# Designing a minibinder for Paracoccus acyl-CoA thioesterase

Target, acyl-CoA thioesterase from Paracoccus: MPDRSAYPVFQTIPTRWRDNDQYGHIYNATYLELFDEAMTLTLSGQGFLAPDAPLLVVVENGCRYLVELSWPATLRIGVAVTHLGRSSARFDMAMFDGSAPSPAALAHFVTVTLDRDTRRPVPIPDGQRAFLETLR

Starting binder: GSGLSSEELEDIREEILDAALMILFDSKSAEEFLEKAKKYFEEAKEKYKDKKINFEVEISDDGKVRLKSSEGLELEAYIDENGKRRVRMSN

Backbone model:
Amino acid sequence: MPDRSAYPVFQTIPTRWRDNDQYGHIYNATYLELFDEAMTLTLSGQGFLAPDAPLLVVVENGCRYLVELSWPATLRIGVAVTHLGRSSARFDMAMFDGSAPSPAALAHFVTVTLDRDTRRPVPIPDGQRAFLETLR
Amino acid sequence: GSGLSSEELEDIREEILDAALMILFDSKSAEEFLEKAKKYFEEAKEKYKDKKINFEVEISDDGKVRLKSSEGLELEAYIDENGKRRVRMSN
Repeated sequence: MPDRSAYPVFQTIPTRWRDNDQYGHIYNATYLELFDEAMTLTLSGQGFLAPDAPLLVVVENGCRYLVELSWPATLRIGVAVTHLGRSSARFDMAMFDGSAPSPAALAHFVTVTLDRDTRRPVPIPDGQRAFLETLR
Repeated sequence: GSGLSSEELEDIREEILDAALMILFDSKSAEEFLEKAKKYFEEAKEKYKDKKINFEVEISDDGKVRLKSSEGLELEAYIDENGKRRVRMSN
């Protein structure tokens, strides 16, 4: 299992009471939402979310659940880029329960940068690419 | 023929990866994607037949396109039964 040092960036996300399912544990779909939040926070302020920027579309994701989590918890989500192509990128992420040494979940997101009008792949803008390089 | 530099090999690999994505997003169905992918990659195979390249493209009968590198990188692209574009990348 990867440790915290595999991830250049961490986002801190507190859980909420409503994140628990009827069995008292964080629902599986919520894990993906939390990972998506961490990725979005990491990309915010770097031009990815600008209204005139090309679209960043998630075309594949997956999650491996290792340790059941429950509210209350303060999550530390590490974010790394493990592939960076002309228009595409792969983000690998790990969710840690606070200071725990091993991850509770792992996720990957594959993105493609698309033109807003044609919806065809376009190059990742230079500024965005430079930022993604810092996450490799 | 002469060998390719590491930079030239990476450029060709990125061209192939980019073409797979372009074809995927230009296709309206799994059948159209498979047809276009087969045509493009047969032409690419002929274009580079005399080059020492370290990757290969596999097109499965179920319509999935896979790019495999000797260094382990893999791209898988297809249109699923619901018409949704799928892309998998292995590190």

All structures and outcomes here are computed predictions, untested by experiment.

## Helix 1 and strand 4 of the binder

Q: Does a variant with L21→V and S90→E bind better than the starting design?

A: No, it is predicted to be a poorer binder. Binder L21, on helix 1, only grazes target S87, S88, V112 and P121, while binder S90, on strand 4, brushes target R90. The variant cannot be placed reliably, and these faint contacts do not explain why. Neither replacement is kept.

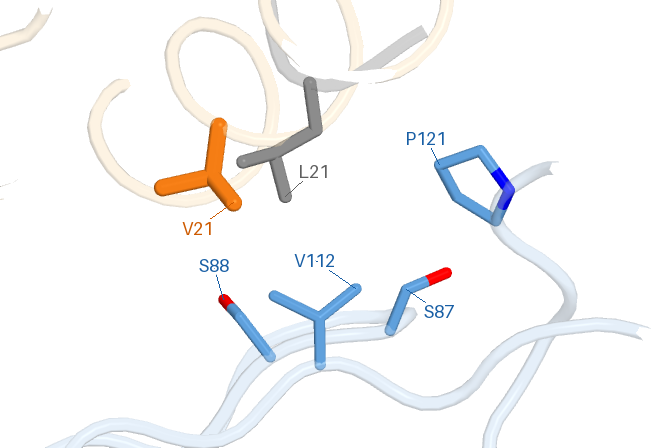
L21→V near target S87, S88, V112 and P121, with the old side chain gray, the new one orange and target residues blue. Each close-up shows one of several predicted models, with close polar atoms joined by dashes; the description keeps to bonds found in a majority of the models.

Q: Would E14→Q with N91→S make binding weaker or stronger?

A: Probably neither; predicted binding is roughly equal. Binder Q14 keeps E14's hydrogen bond to the backbone of target R86, an interaction that needs no charge. Binder S91 rests against target T82, as N91 does, and also reaches target R90. The starting design stays.

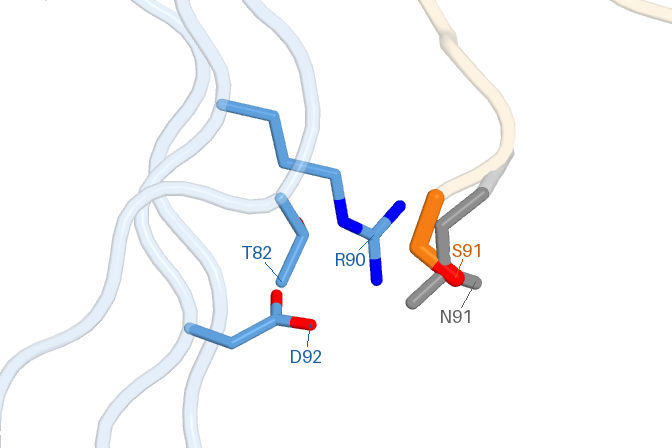
N91→S near target T82, R90 and D92.

Q: Could D18→L with R86→V weaken the interaction?

A: Yes, it is predicted to weaken greatly, and the pair is dropped. Binder D18 forms a salt bridge with target R86, whereas the binder's own R86 only skims target V59 and E60. No dependable pose emerges. Leucine cannot form that salt bridge, a plausible cause, though neither replacement is tested alone.

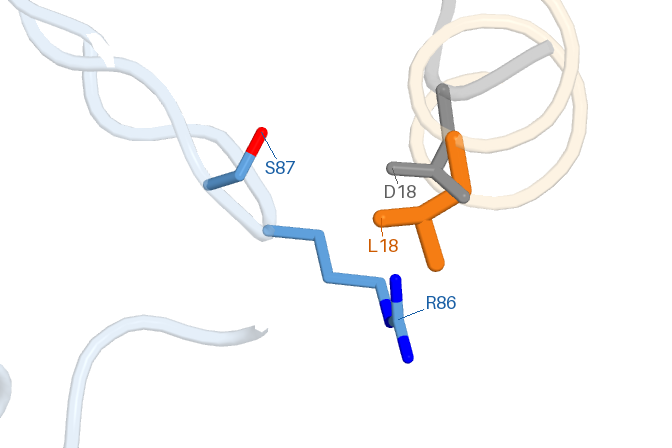
D18→L, overlaid on the earlier pose, near target R86 and S87.

Q: What do L21→K and F25→L do to complex formation?

A: It is predicted to be strongly disfavoured, so both are discarded. Binder F25 lies against a hydrophobic patch of target V59, V112, L114 and P121, with binder L21 at its edge. The variant has no clear placement. Bringing lysine's charge to this patch may be costly, but the loss of the ring could also matter.

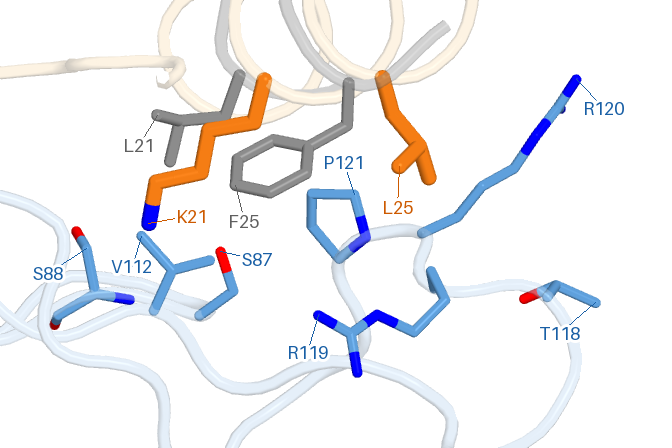
F25→L and L21→K, overlaid on the earlier pose, near target S88, V112 and P121.

Q: If E14→D and V87→N were the only differences, would binding remain the same?

A: No, predicted binding falls sharply, and the starting design stands. Aspartate shortens the binder side chain that bonds to target R86's backbone, and asparagine puts a polar amide where binder V87 meets target V59. Either could contribute; the new contacts are too uncertain to tell.

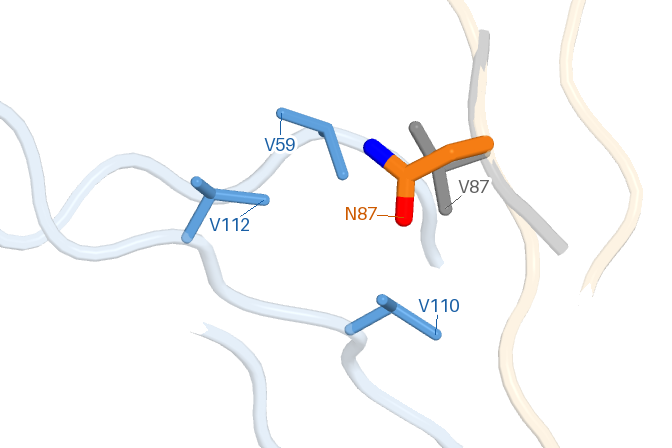
V87→N, overlaid on the earlier pose, near target V59, V110 and V112.

Q: Is the variant with D18→L and M22→S a better binder?

A: No, it is predicted to be far poorer and is set aside. It removes the acid that pairs with target R86 and the methionine that lies against target P121, leaving no convincing pose. Both variants with D18→L fare badly, which suggests, without proving, that the aspartate matters.

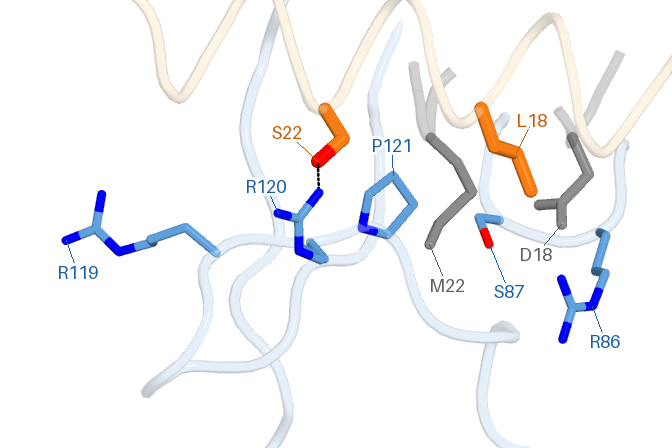
D18→L and M22→S near target R86, S87 and P121.

Q: Would the variant with L17→F and F25→V bind more weakly or more strongly?

A: More strongly, by prediction, making it the best design so far. Binder L17 hardly reaches target H83 and S88, but F17 settles against H83, whose flat ring suits an aromatic partner. Binder V25 retains only target V59 from F25's patch.

Elsewhere, binder D18 gains a hydrogen bond to target S87 and contact with P121. Losses include binder D26's salt bridge to target R120 and binder M89's backbone hydrogen bond to target R90. The gains appear to outweigh these, though neither replacement can be credited separately.

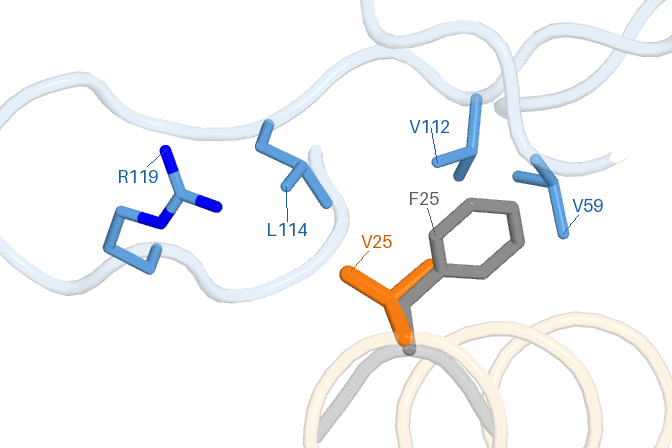
F25→V, with the old binder overlaid on the new pose, near target V59, V112 and L114.

## Around target H83, V110 and P121

Q: Could E14→D with M89→A weaken the interaction?

A: Yes, severe weakening is predicted, so neither is kept. Binder E14 lies along target R86 and bonds to its backbone, while binder M89 covers target H83 and V110. The variant's position is unresolved. Alanine is probably too small to cover that surface, though the shorter acid may contribute.

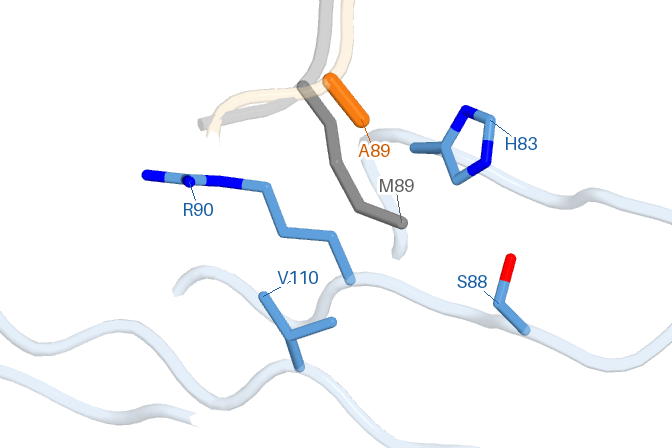
M89→A near target H83, S88, R90 and V110.

Q: How do E15→I and M22→E affect complex formation?

A: It is predicted to be heavily disfavoured, and the pair is rejected. Binder E15 only brushes target R86, while binder M22 leans on target R119 and P121. No reliable complex results. Glutamate may suit the nonpolar proline ring poorly, and isoleucine removes a negative charge near target R86.

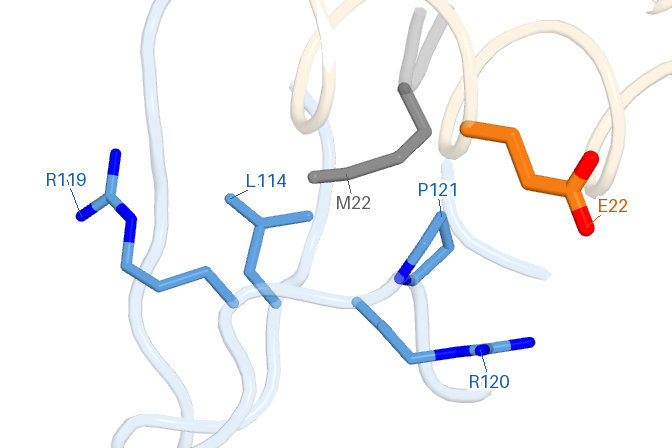
M22→E, overlaid on the earlier pose, near target L114, R119 and P121.

Q: With only E14→G and M89→E changed, would binding stay the same?

A: No, it is expected to decrease steeply, and both are dropped. The variant lacks a trustworthy pose. Glycine removes the side chain touching target R86 and tends to destabilise helices, while glutamate brings charge to the methionine's site on target H83 and V110. Either could be responsible.

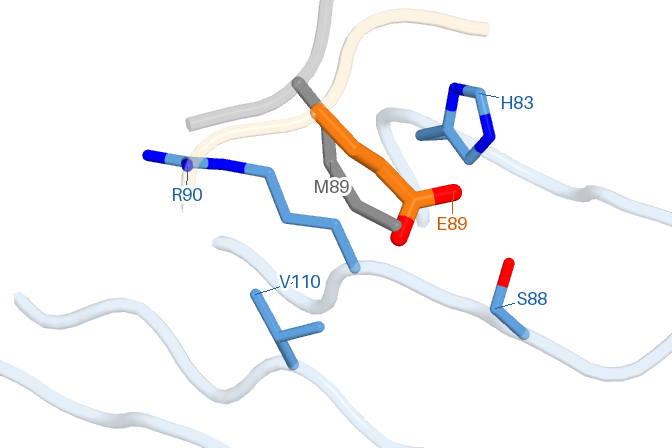
M89→E, overlaid on the earlier pose, near target H83, R90 and V110.

Q: Do F17→Q and V87→R improve on the best design so far?

A: No, predicted binding is much poorer, so neither carries forward. Glutamine takes away the ring against target H83. Arginine puts a long, charged side chain where binder V87 meets target E60 and V110. Despite that nearby acid, no credible pose appears, perhaps because both sites favour nonpolar packing.

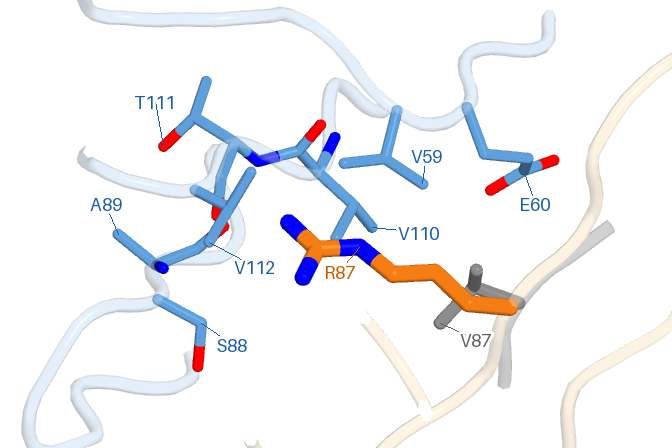
V87→R, overlaid on the earlier pose, near target V59, E60 and V110.

Q: Would R86→H with V87→Y give weaker or stronger binding?

A: Much weaker, the prediction says, and the variant is discarded. Binder R86 scarcely contacts target E60 here, while binder V87 sits against target E60 and V110. The new contacts are uncertain, but tyrosine may be too bulky. Asparagine, arginine and tyrosine at binder position 87 all accompany large losses, consistent with a preference for something compact and nonpolar.

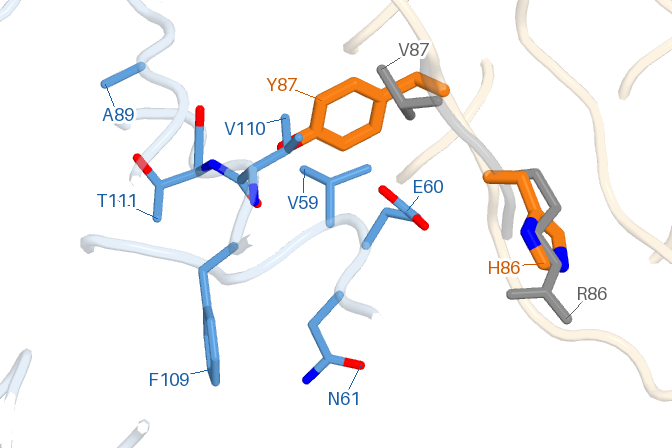
V87→Y and R86→H, overlaid on the earlier pose, near target E60, N61 and V110.

## Around target L84, R136, R90 and E60

Q: Could E14→D with L21→V weaken the interaction?

A: Unlikely; it is predicted to strengthen, and this becomes the best design so far. The pose shifts. Binder D14 trades target R86 for L84, packing against it and bonding to its backbone, and forms a salt bridge with target R136. Binder V21 fits against target S88 and V110, where leucine only grazes S88.

Binder E10 also pairs with target R136, while binder D18 gives up its salt bridge to target R86 and its contacts with S87 and P121. Both replacements appear earlier in losing variants, so their value may depend on each other or on the surrounding residues.

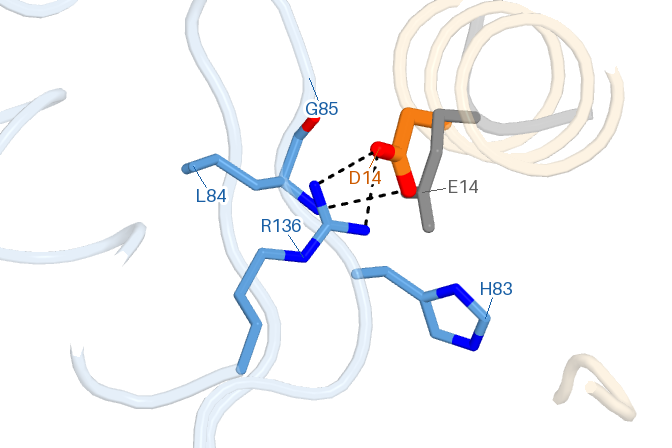
E14→D, with the old binder overlaid on the new pose, near target L84 and R136.

Q: What happens to complex formation with D14→E and R85→L?

A: It is predicted to be strongly disfavoured, and neither is retained. Binder R85 only skims target V59 and E60, whereas binder D14 engages target L84 and R136. The variant cannot be positioned with confidence. Glutamate's extra methylene may spoil the fit in the shifted pose, although losing the arginine could matter too.

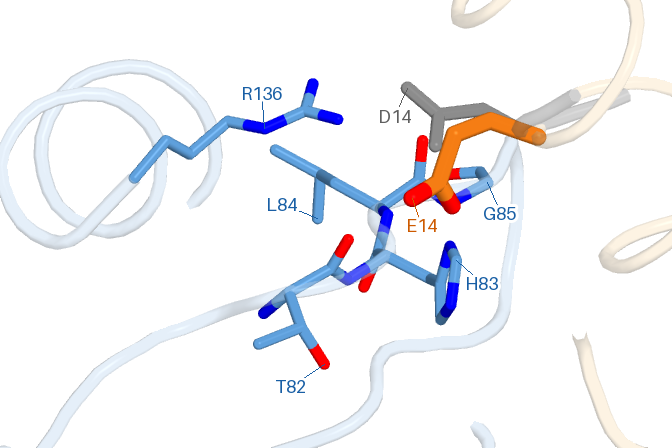
D14→E, overlaid on the earlier pose, near target H83, L84 and R136.

Q: If S70→D and R88→S were the only differences, would binding remain the same?

A: No, predicted binding increases, making this the best design so far. Binder position 70, in a loop, makes no lasting target contact before or after. Binder position 88 grazes target R90 either way, and binder R13 newly touches target H83. Removing a positive charge near target R90 might ease repulsion, but the contacts do not clearly explain the gain.

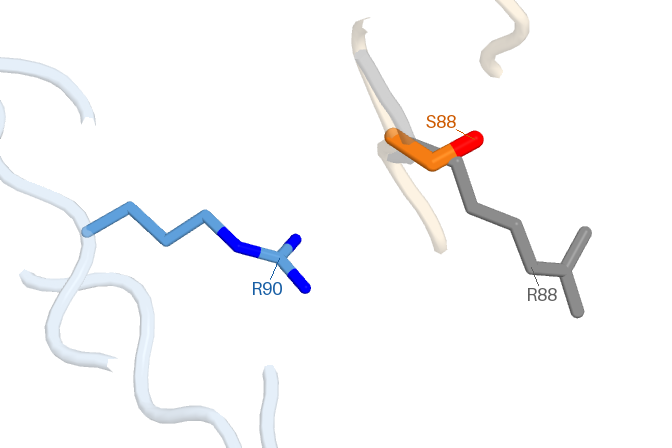
R88→S near target R90.

Q: Is the variant with D14→E and R86→K a better binder?

A: No, it is predicted to be far poorer and is dropped. Binder E14 still touches target L84 and pairs with R136, but lacks D14's backbone hydrogen bond. Binder R86 by now has a salt bridge to target E60 and a hydrogen bond to N61's backbone; lysine keeps only the packing against E60. Binder M22 also loses target S87 and V112. Both replacements preserve charge, so side-chain geometry probably matters.

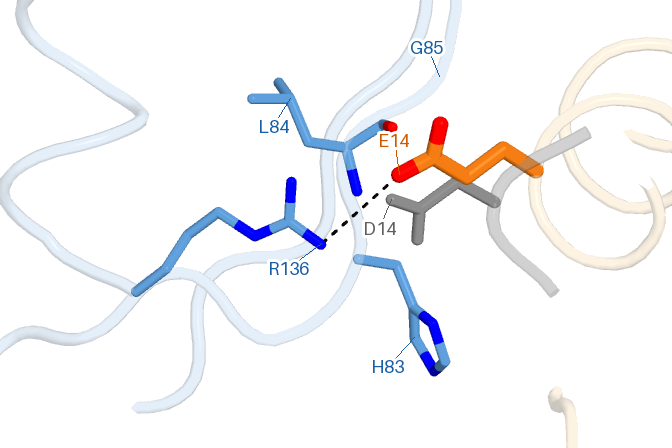
D14→E near target H83, L84, G85 and R136.

Q: Would F17→Y with R86→H bind more weakly or more strongly?

A: More weakly, by prediction, so neither is kept. Binder Y17 still packs against target H83 and V110, and exchanges packing on R90 for a hydrogen bond. Binder H86 hardly reaches target E60, losing the salt bridge and the bond to N61. Target H83 gains a hydrogen bond from binder D14 but loses binder R13. The shorter, mostly neutral histidine plausibly costs more than the new bonds return, though tyrosine's effect is not isolated.

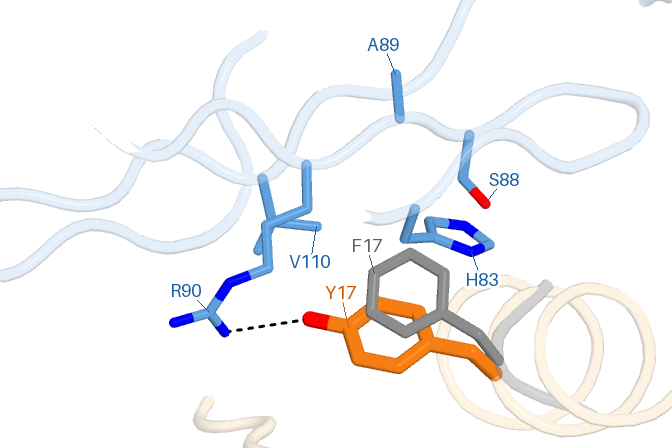
F17→Y near target H83, R90 and V110.

## The whole interface

The best design overall carries E14→D, L17→F, L21→V, F25→V, S70→D and R88→S. It is predicted to bind far better than the start, with a confidently modelled interface.

Final binder: GSGLSSEELEDIRDEIFDAAVMILVDSKSAEEFLEKAKKYFEEAKEKYKDKKINFEVEISDDGKVRLKSDEGLELEAYIDENGKRRVSMSN

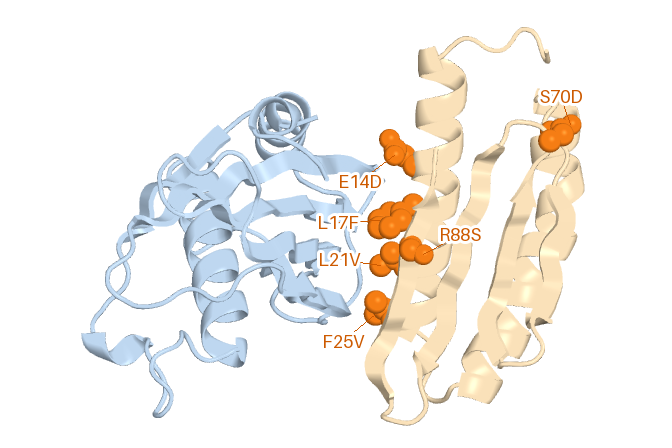
The final complex, with the target pale blue, the binder pale orange and side chains that differ from the start as orange spheres.

The predictions favour a binder helix with acids at positions 10 and 14 facing target R136. In the final pose, aspartate suits position 14 because it also bonds to target L84's backbone. Binder D18 hydrogen-bonds to the backbone of target R86, S87 and S88.

For packing, they favour aromatic F17 against target H83, R90 and V110, with binder R13 also on H83. Nonpolar binder side chains continue along the helix: V21 on target S88 and V110, M22 on target S87, V112 and P121, and V25 on target V59. On strand 4, they favour arginine at 86 for target E60 and N61, compact V87 for target V110, and M89 for target H83.

Because replacements come in pairs, the cautions are inferences. The predictions argue against removing binder D18, lengthening D14 in the final pose, replacing binder R86, putting charge at positions 21, 22 or 89, shrinking either methionine, and making position 87 polar or bulky.